Nanobody variants at the interface with the Chordopoxvirus fusion protein

The starting design was a 122-residue nanobody (VHH) modelled against a bacterial protein annotated as Chordopoxvirus fusion protein, of which the sequence below may be one domain. It sat across a patch of helix, strand and loop, held mainly by CDR2 and CDR3.

Target sequence: MLNTLSIAETQKRTEELLLRLSENQRDMRKELKETRKQVGGLSMTVGYGLEDRAYKAMPGLLQRDFGIEVTSRLTRKFVRDNKGSDIEINIVGDGLRKNQKILIAGESKSQLSKNDIDRFIKKKLNRLEGIFPDIFPVLITFMIAQPDVEDYAKEKGIALYYSYDL

Starting design: QVQLQESGGGLVQAGGSLRLSCTTSGFTAGLNVVSWFRQAPGEEREFVGAIKLSTGATYYADSVKGRFTISRDNAKNTFYLQMNSLKTEDTAVYYCAATNFYATSESFMQYWGQGTQVTVSS

Modelled complex:
């Protein structure tokens, strides 16, 4: 005759299973945290690569499409914003259009949404107000997140280039 | 399409004041900058001042700074150029212009008014 587990033995097994489940959940959260860290690092690396290509290609594109002569090296650098704080602009340099100076300011996004455009305006362009009266904003991306992102960028006065334009 | 109409020009004595208006109509949702320019006879058109619509920030040429003020009436799509302490050298045709570029300079302007004459007598 096979013995059945006592109530006390069943409770002990249940408590052990609950402990193992708790440990597994903790391990899964640690693995998710590591995965998110790796995804964040990869996304940043991809963005830097896209911006590096942009530095070389943008002078030709801006002259072709907008008649803007790029007169300084396009680089990433910090600029003092309109409140005296430092802001990093990922693509920045000097340009001329019809002999009038303009600051070229831009960045890349792996996938560009309308919210990304709004954030670029708020976090970058608006902070340069009062410092640079003439700004030519540029965004560069692999793909758009919504069908109307191109029209939205144009409405906001922002030039948009894709990775394959570079 | 955006249409601009200036008004409020006229004759004024030196030291006096005048307010110009620029009324905008049509599809204005994409505009980022409204600028004022002026052109005296035989001279090139010159920048007077501008307002950036997203922030309300204003910019002025050194020759008018402290005397001219740009403002906006959001309820009526109207922009004002208040001109105080006028001098005879302020005599010119005044133009408003607008653009969806983030730029105040003439070459970036996409839409122009027809101009209004301001004459400052001594």
């Amino acid at each position: 005759m096979l013995n059945t587990l006592s109530i006390a033995e069943t409770q002990k097994r249940t408590e052990e299973l609950l402990l193992r489940l708790s440990e597994n959940q903790r391990d899964m959260r640690k693995e998710l945290k590591e995965t998110r860290k790796q995804v964040g690092g990869l996304s940043m690396t991809v963005g830097y690569g896209l911006e590096d290509r942009a530095y070389k290609a943008m002078p030709g594109l801006l002259q072709r499409d907008f008649g803007i002569e790029v007169t300084s090296r396009l680089t990433r650098k910090f600029v003092r914003d309109n409140k005296g704080s430092d802001i990093e602009i990922n693509i920045v340099g000097d340009g001329l259009r019809k002999n009038q100076k303009i600051l070229i300011a831009g960045e890349s996004k792996s996938q560009l949404s309308k919210n990304d455009i709004d954030r670029f305006i708020k976090k970058k362009l608006n902070r340069l107000e009062g410092i640079f009266p003439d700004i030519f904003p540029v965004l560069i991306t692999f793909m758009i997140a919504q069908p109307d992102v191109e029209d939205y960028a144009k409405e906001k006065g922002i030039a948009l280039y894709y990775s394959y334009d570079l | 399409q955006v249409q601009l109409q200036e008004s409020g020009g006229g004759l004024v004595q030196a030291g006096g004041s005048l307010r110009l208006s620029c009324t905008t109509s049509g599809f204005t949702a994409g505009l980022n900058v409204v600028s004022w320019f002026r052109q005296a006879p035989g001279e090139e058109r010159e920048f007077v001042g501008a307002i950036k619509l997203s922030t309300g920030a204003t910019y002025y040429a050194d020759s008018v700074k402290g005397r001219f003020t740009i403002s906006r009436d959001n309820a009526k799509n109207t922009f004002y150029l208040q001109m105080n302490s006028l001098k005879t050298e302020d005599t010119a045709v005044y133009y408003c212009a607008a653009t969806n570029f983030y730029a105040t300079s003439e070459s970036f302007m996409q839409y122009w008014g027809q101009g209004t004459q301001v004459t400052v007598s001594s």

Numbering was sequential along each chain and followed no antibody scheme. In CDR2, binder Lys52, Thr55, Ala57 and Tyr59 gathered around the target segment from Asn126 to Pro133. In CDR3, binder residues 101 to 105 lay along the target strand from Asp134 to Pro137, while binder Ser107 and Phe108 reached target Arg97. CDR1 supplied a hydrogen bond from Asn32 to the backbone of target Lys156.

All structures and effects on binding were computed with a model, and none was measured. Each step edited the current lead, which at first was the starting design.

Step 1. Binder tyrosine 59 was changed to phenylalanine and phenylalanine 108 to arginine. Tyr59 had rested on target Gly130 and Pro133 and hydrogen-bonded to the Gly130 backbone, while Phe108 had lain against target Arg97 and Ile102. Predicted binding was much weaker, and neither edit was kept. The model could not place the variant reliably. A positive charge beside target Arg97 may have been unfavorable, but its effect could not be separated from the loss of the tyrosine hydroxyl.

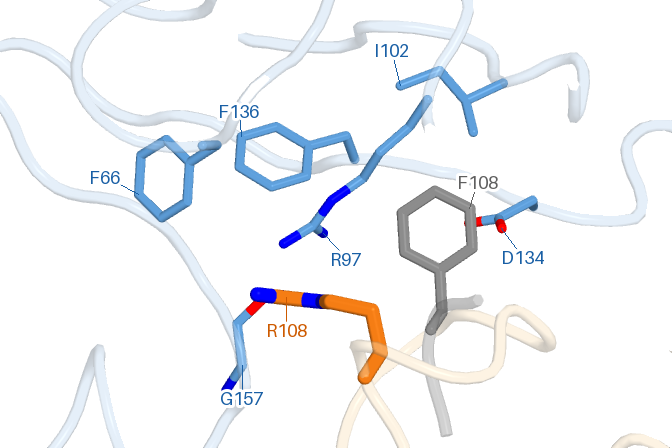
Binder phenylalanine 108 (gray) to arginine (orange), with target residues including Arg97, Ile102 and Phe136 in blue. Each close-up shows one of several predicted models, with close polar atoms joined by dashes; the text counts only contacts that most of the models share.

Step 2. Binder threonine 55, which had touched target Asn126 and Glu129, was changed to asparagine. The edit was predicted to weaken binding and was dropped. Asn55 still met target Glu129 but no longer Asn126, suggesting that the branched threonine fitted this helical surface more closely.

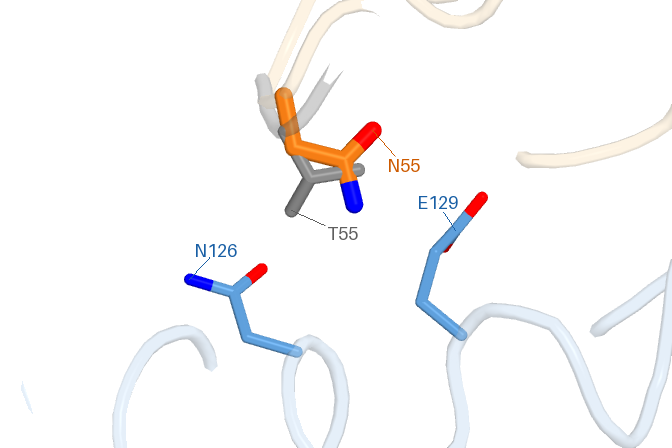
Binder threonine 55 to asparagine, beside target Asn126 and Glu129.

Step 3. The binder edits were phenylalanine 101 to tyrosine and serine 107 to threonine. Phe101 had contacted target Phe136, and Ser107 had touched target Lys98 and hydrogen-bonded to target Arg97 and Gln100. Predicted binding was essentially unchanged, so the current lead stood. Tyr101 kept the ring contact, and Thr107 kept Lys98 and a backbone bond to Arg97 but lost Gln100. The lost bonds may have mattered little, unless the two edits offset each other.

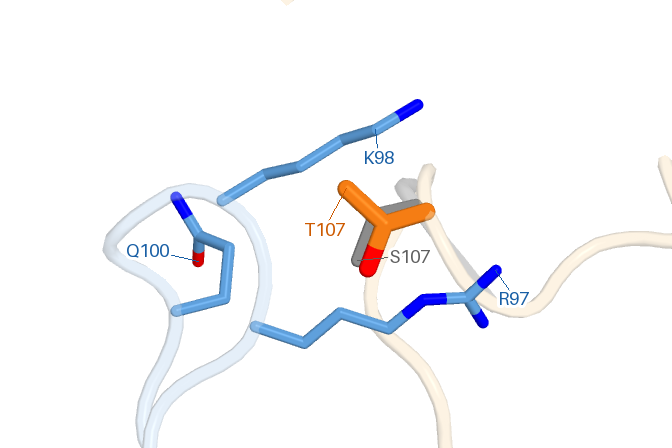
Binder serine 107 to threonine, with target Arg97, Lys98 and Gln100.

Step 4. Binder asparagine 100 was changed to histidine and threonine 104 to phenylalanine. Asn100 had only grazed target Lys154 and Gly157, whereas Thr104 had sat on target Pro133 and bonded to target Asp134 through both backbone and side chain. The modelled interaction became far weaker, and the pair was discarded. No dependable pose emerged. A bulky ring lacking the threonine hydroxyl plausibly disrupted the fit at Asp134, although the histidine may have contributed.

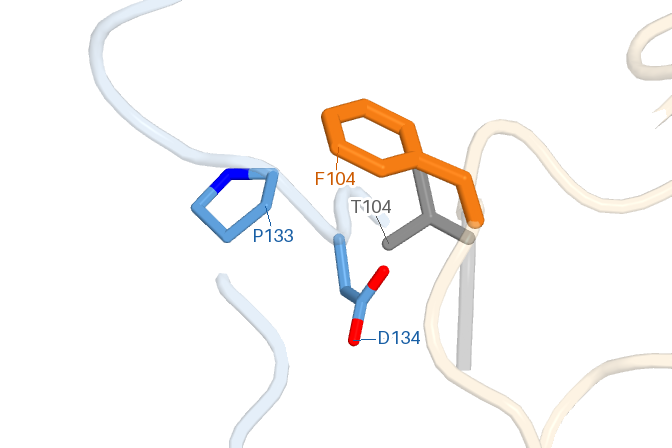
Binder threonine 104 to phenylalanine, with target Pro133 and Asp134.

Step 5. Binder asparagine 32, the CDR1 partner of the target Lys156 backbone, was changed to tyrosine. This variant was predicted to bind much worse and was not retained. Its position on the target was uncertain, so no new contacts could be assigned. A short amide within bonding distance of the target backbone probably left too little room for a large ring.

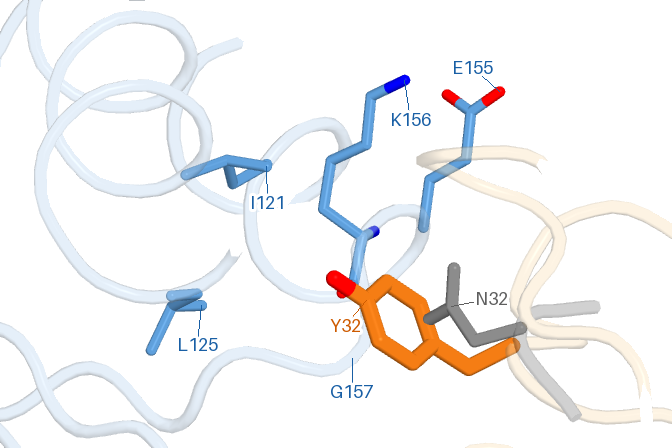
Binder asparagine 32 to tyrosine, near target Glu155, Lys156 and Gly157.

Step 6. Binder tyrosine 102 was changed to phenylalanine. The tyrosine had nestled among target Leu125, Ile135, Pro137 and Gly157, pairing its backbone with Ile135 and bonding to the backbone of target Lys156. The modelled interaction got stronger, and the variant became the current lead. Phe102 kept the backbone pairing and the hydrophobic contacts, gave up Lys156 and Gly157, and reached target Ile121. Elsewhere, binder Asn100 bonded to the target Glu155 backbone, binder Ser105 bonded to target Gln100, and binder Phe108 met target Phe136. Removing the hydroxyl may have let the ring settle into this largely nonpolar pocket and the loop adjust around it.

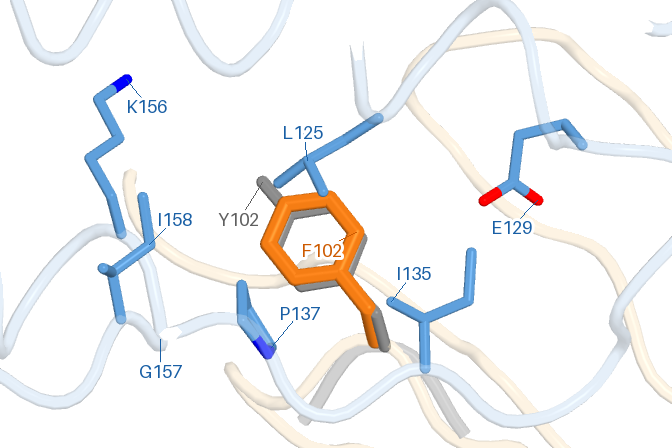
Binder tyrosine 102 to phenylalanine, among target Leu125, Ile135, Pro137 and Lys156.

Step 7. Binder tyrosine 59 was changed to methionine and serine 107 to aspartate. Tyr59 had covered target Gly130 and Pro133, and Ser107 had touched target Lys98 while its backbone bonded to target Arg97. Together the edits were predicted to weaken binding greatly, and both were rejected. The model found no convincing arrangement for the complex. Losing the flat ring or adding a carboxylate at a close contact could each have been responsible, and the nearby basic target residues evidently did not rescue the pair.

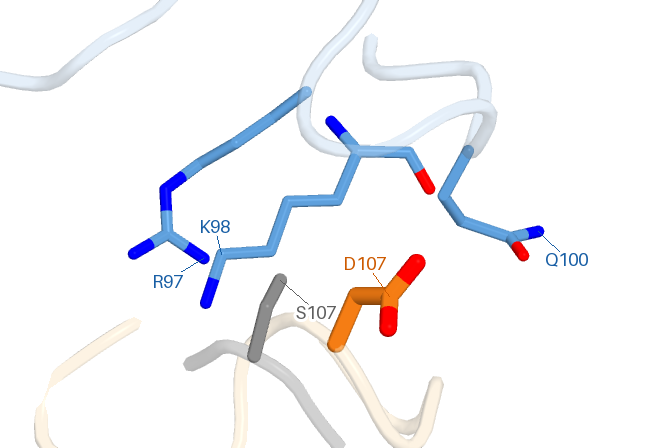
Binder serine 107 to aspartate, with target Arg97, Lys98 and Gln100.

Step 8. Binder tyrosine 59, still lying on target Gly130 and Pro133 and bonded to the Gly130 backbone, was changed to tryptophan. Predicted binding was stronger, and Trp59 joined Phe102 in the current lead. The indole lost the hydrogen bond but spanned target Gly130, Ile131, Phe132 and Pro133. Target Glu129 exchanged its salt bridge with binder Lys52 for hydrogen bonds with binder Ser54 and Thr55, and binder Phe27 came against target Glu155. Broader coverage of the nonpolar loop probably outweighed the lost polar contacts.

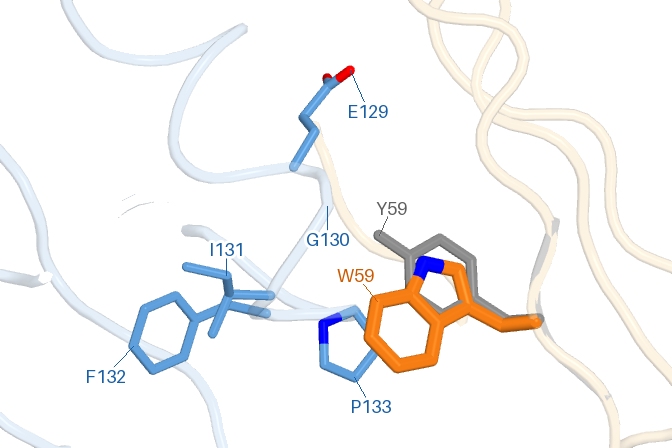
Binder tyrosine 59 to tryptophan, over target residues Glu129 to Pro133.

Step 9. The binder edits were tryptophan 59 to tyrosine and phenylalanine 101 to histidine. Trp59 had spanned the target loop from Gly130 to Pro133, and Phe101 had leaned on target Phe136. The variant was predicted to bind worse, leaving the current lead in place. Tyr59 bonded to target Glu129 and Gly130 but covered less of the loop, and His101 made no lasting contact. The salt bridge from binder Lys52 returned, while the bonds from binder Ser54 and Thr55 to Glu129 disappeared. Undoing step 8 probably explained at least part of the decline, and the share of the histidine was unresolved.

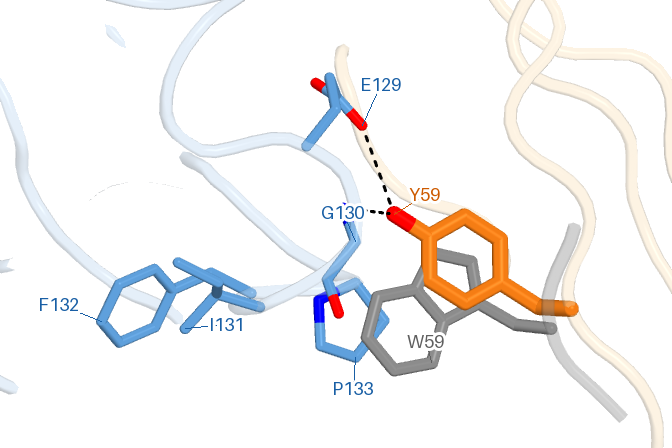
Binder tryptophan 59 to tyrosine, beside target residues Glu129 to Pro133.

Step 10. Binder phenylalanine 27 was changed to glutamine and lysine 52 to arginine. Phe27 had touched target Glu155, while Lys52 had lain against target Glu129 and Pro133 and bonded to the backbone of target Phe132 and Pro133. Predicted binding was far weaker, and the edits were set aside. Gln27 had no stable partner. Arg52 formed a salt bridge with Glu129 but lost the backbone bonds, and binder Trp59 slipped off target Ile131. The broad guanidinium group may have fitted poorly where the lysine amine met the backbone, though it was not tested alone.

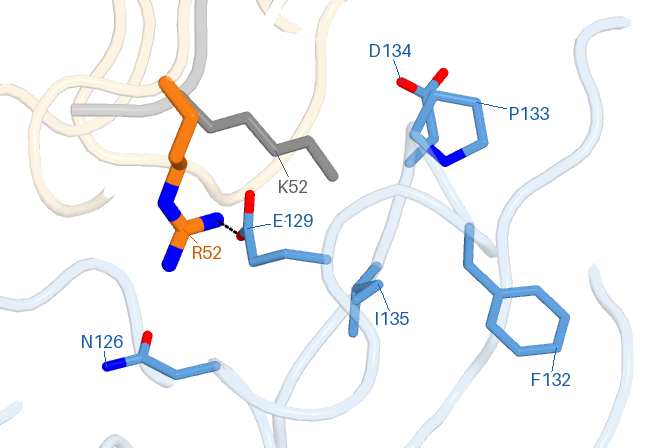
Binder lysine 52 to arginine, near target Glu129, Phe132 and Pro133.

Step 11. Binder asparagine 100 was changed to glutamine and phenylalanine 108 to leucine. Asn100 had bonded to the target Glu155 backbone, and Phe108 had contacted target Arg97, Ile102 and Phe136. The modelled interaction got much weaker, so neither edit was carried forward. No trustworthy pose was obtained. Although both edits were chemically conservative, the longer amide may have overshot its partner, and leucine may have underfilled the space occupied by the ring.

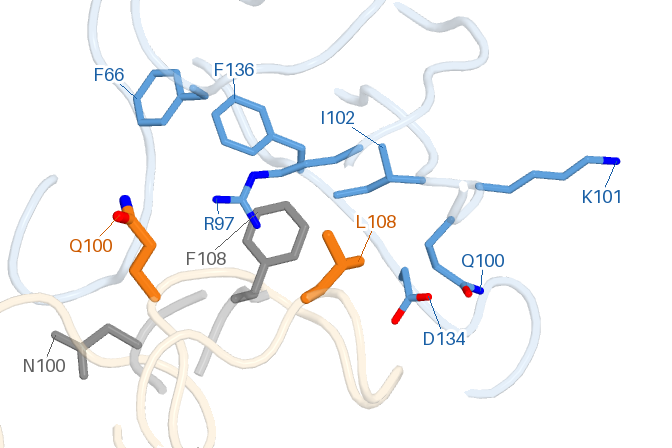
Binder phenylalanine 108 to leucine and asparagine 100 to glutamine, with target residues including Arg97, Ile102 and Phe136.

Step 12. Binder tryptophan 59 was changed to tyrosine and alanine 103 to serine. Trp59 had covered target Gly130 to Pro133, and Ala103 had abutted target Asp134. The pair was predicted to weaken binding substantially and was not adopted. Tyr59 again bonded to target Glu129 and Gly130 while losing Ile131 and Phe132, and Ser103 added a hydrogen bond to Asp134. The extra polar contacts apparently did not repay the reduced loop coverage, and burying the serine hydroxyl may have carried a further cost.

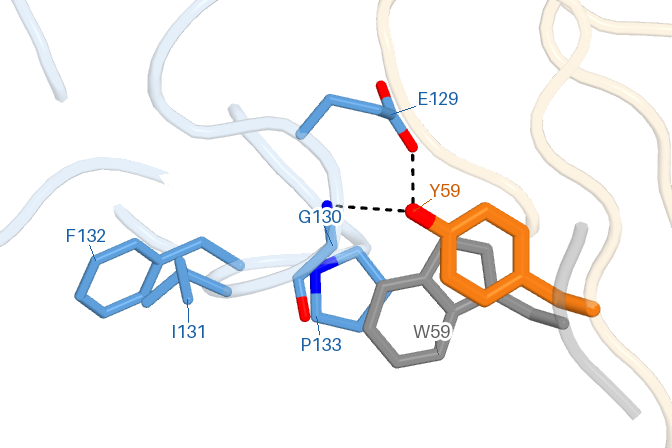
Binder tryptophan 59 to tyrosine, with target Glu129, Gly130, Ile131, Phe132 and Pro133.

Step 13. The binder edits were phenylalanine 102 to tyrosine and alanine 103 to valine. Phe102 had by now been sitting among target Leu125, Glu129, Ile135 and Pro137, with Ala103 against target Asp134. The variant was predicted to bind about equally well, and the current lead was retained. Tyr102 made the same contacts as the phenylalanine, and Val103 additionally reached target Ile102. In light of step 6, the added valine packing may have offset a cost from the hydroxyl.

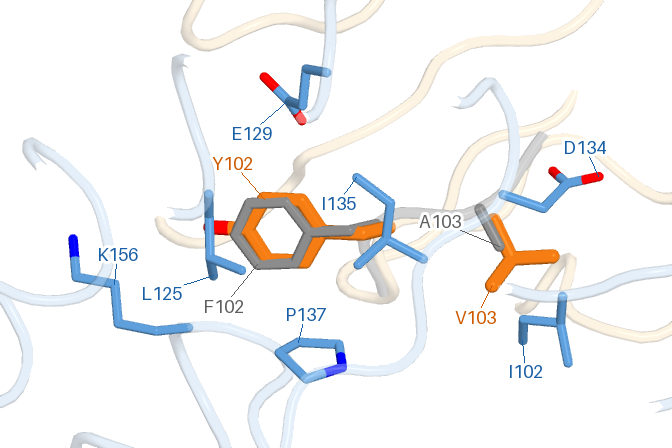
Binder phenylalanine 102 to tyrosine and alanine 103 to valine, with target Ile102, Leu125, Asp134, Ile135 and Pro137.

Step 14. Binder phenylalanine 108, which had rested against target Arg97, Ile102 and Phe136, was changed to tyrosine. Much weaker binding was predicted, and the edit was dropped. Tyr108 kept Arg97 and Ile102 but lost Phe136, and binder Lys52, Trp59 and Phe102 each lost some packing too. The hydroxyl was probably hard to accommodate on this hydrophobic patch and may have shifted the whole binder.

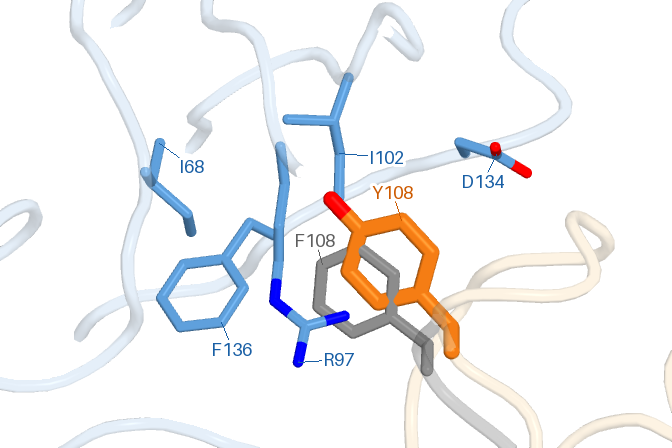
Binder phenylalanine 108 to tyrosine, near target Ile68, Arg97, Ile102 and Phe136.

Step 15. Binder lysine 52 was changed to glutamate and phenylalanine 102 to asparagine. Lys52 had bonded to the backbone of target Phe132 and Pro133, and Phe102 had occupied the pocket lined by target Leu125, Ile135 and Pro137. The variant was predicted to bind far worse and was discarded. The model could not settle on how it docked. Either edit could have sufficed, since glutamate would bring a negative charge near target Glu129 and asparagine would leave a small polar group in a nonpolar pocket.

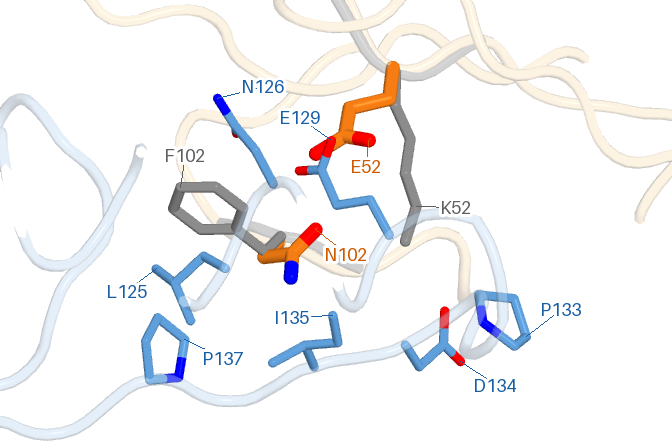
Binder phenylalanine 102 to asparagine and lysine 52 to glutamate, laid onto the earlier design's pose, with target Leu125, Glu129, Pro133 and Ile135.

Step 16. Binder phenylalanine 27 was changed to asparagine and phenylalanine 108 to tryptophan. Phe27 had contacted target Glu155, and Phe108 had covered target Arg97, Ile102 and Phe136. The edits were predicted to strengthen binding, and both entered the current lead. Asn27 made no persistent contact, whereas Trp108 kept the partners of the old ring and extended to target Ile68. Fuller coverage of the hydrophobic patch was a plausible reason, although neither edit was tested alone.

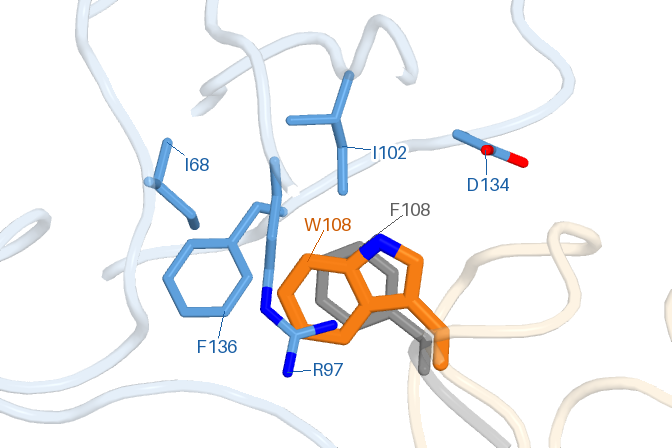
Binder phenylalanine 108 to tryptophan, near target Ile68, Arg97, Ile102 and Phe136.

Step 17. Binder asparagine 100 was changed to serine and phenylalanine 101 to isoleucine. Asn100 had bonded to the target Glu155 backbone, and Phe101 had met target Phe136. The modelled interaction became much weaker, and the current lead was kept. The pose was too uncertain to interpret. Serine may have been too short for the bond, or the branched isoleucine may have been a poor substitute in a contact between two rings.

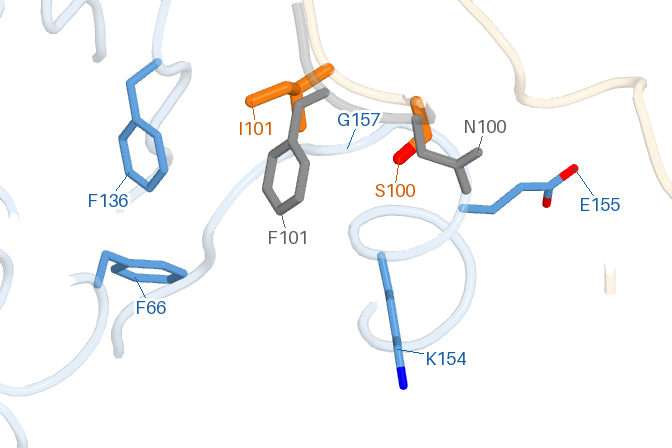
Binder asparagine 100 to serine and phenylalanine 101 to isoleucine, with target Phe66, Phe136, Lys154 and Glu155.

The best design overall came from step 16 and carried four edits: phenylalanine 27 to asparagine, tyrosine 59 to tryptophan, tyrosine 102 to phenylalanine and phenylalanine 108 to tryptophan. It was predicted to bind far better than the starting design, and its interface was modelled with confidence.

Final design: QVQLQESGGGLVQAGGSLRLSCTTSGNTAGLNVVSWFRQAPGEEREFVGAIKLSTGATWYADSVKGRFTISRDNAKNTFYLQMNSLKTEDTAVYYCAATNFFATSESWMQYWGQGTQVTVSS

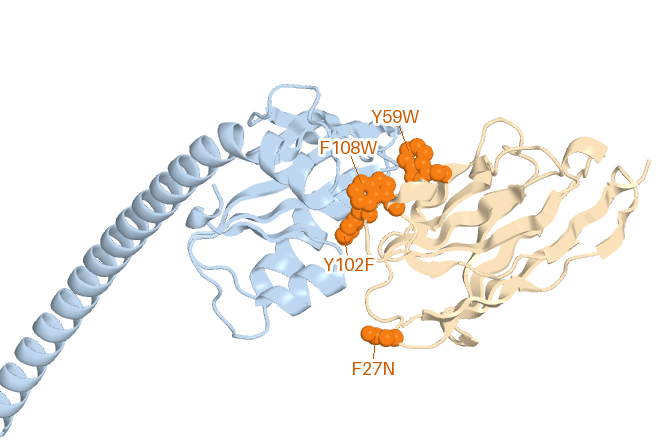
The whole final complex, with the target in pale blue, the binder in pale orange and the side chains that differ from the start as orange spheres.

The predictions favored a binder with aromatic side chains on three largely nonpolar parts of the target. These were tryptophan at binder position 59 across the target loop from Gly130 to Pro133, phenylalanine at 102 against target Leu125, Ile135 and Pro137, and tryptophan at 108 over target Ile68, Arg97, Ile102 and Phe136. The first two were supported by single edits, and the third only in company with binder Asn27. A further ring at binder position 101, phenylalanine or tyrosine, appeared to suit target Phe136.

Around these rings, the favored designs kept closely fitted polar groups. Binder Asn32, Lys52 and Asn100 bonded to the target backbone, binder Ser54 and Thr55 to target Glu129, and binder Thr104 and Ser105 to target Asp134. Single edits argued against tyrosine at binder positions 32 and 108 and against asparagine at 55. With less certainty, paired edits argued against replacing binder Lys52, Asn100 or Thr104, and against nonaromatic residues at 59, 101, 102 or 108. Overall, the predictions favored broader nonpolar coverage, and an added hydrogen bond or salt bridge did not make up for losing it.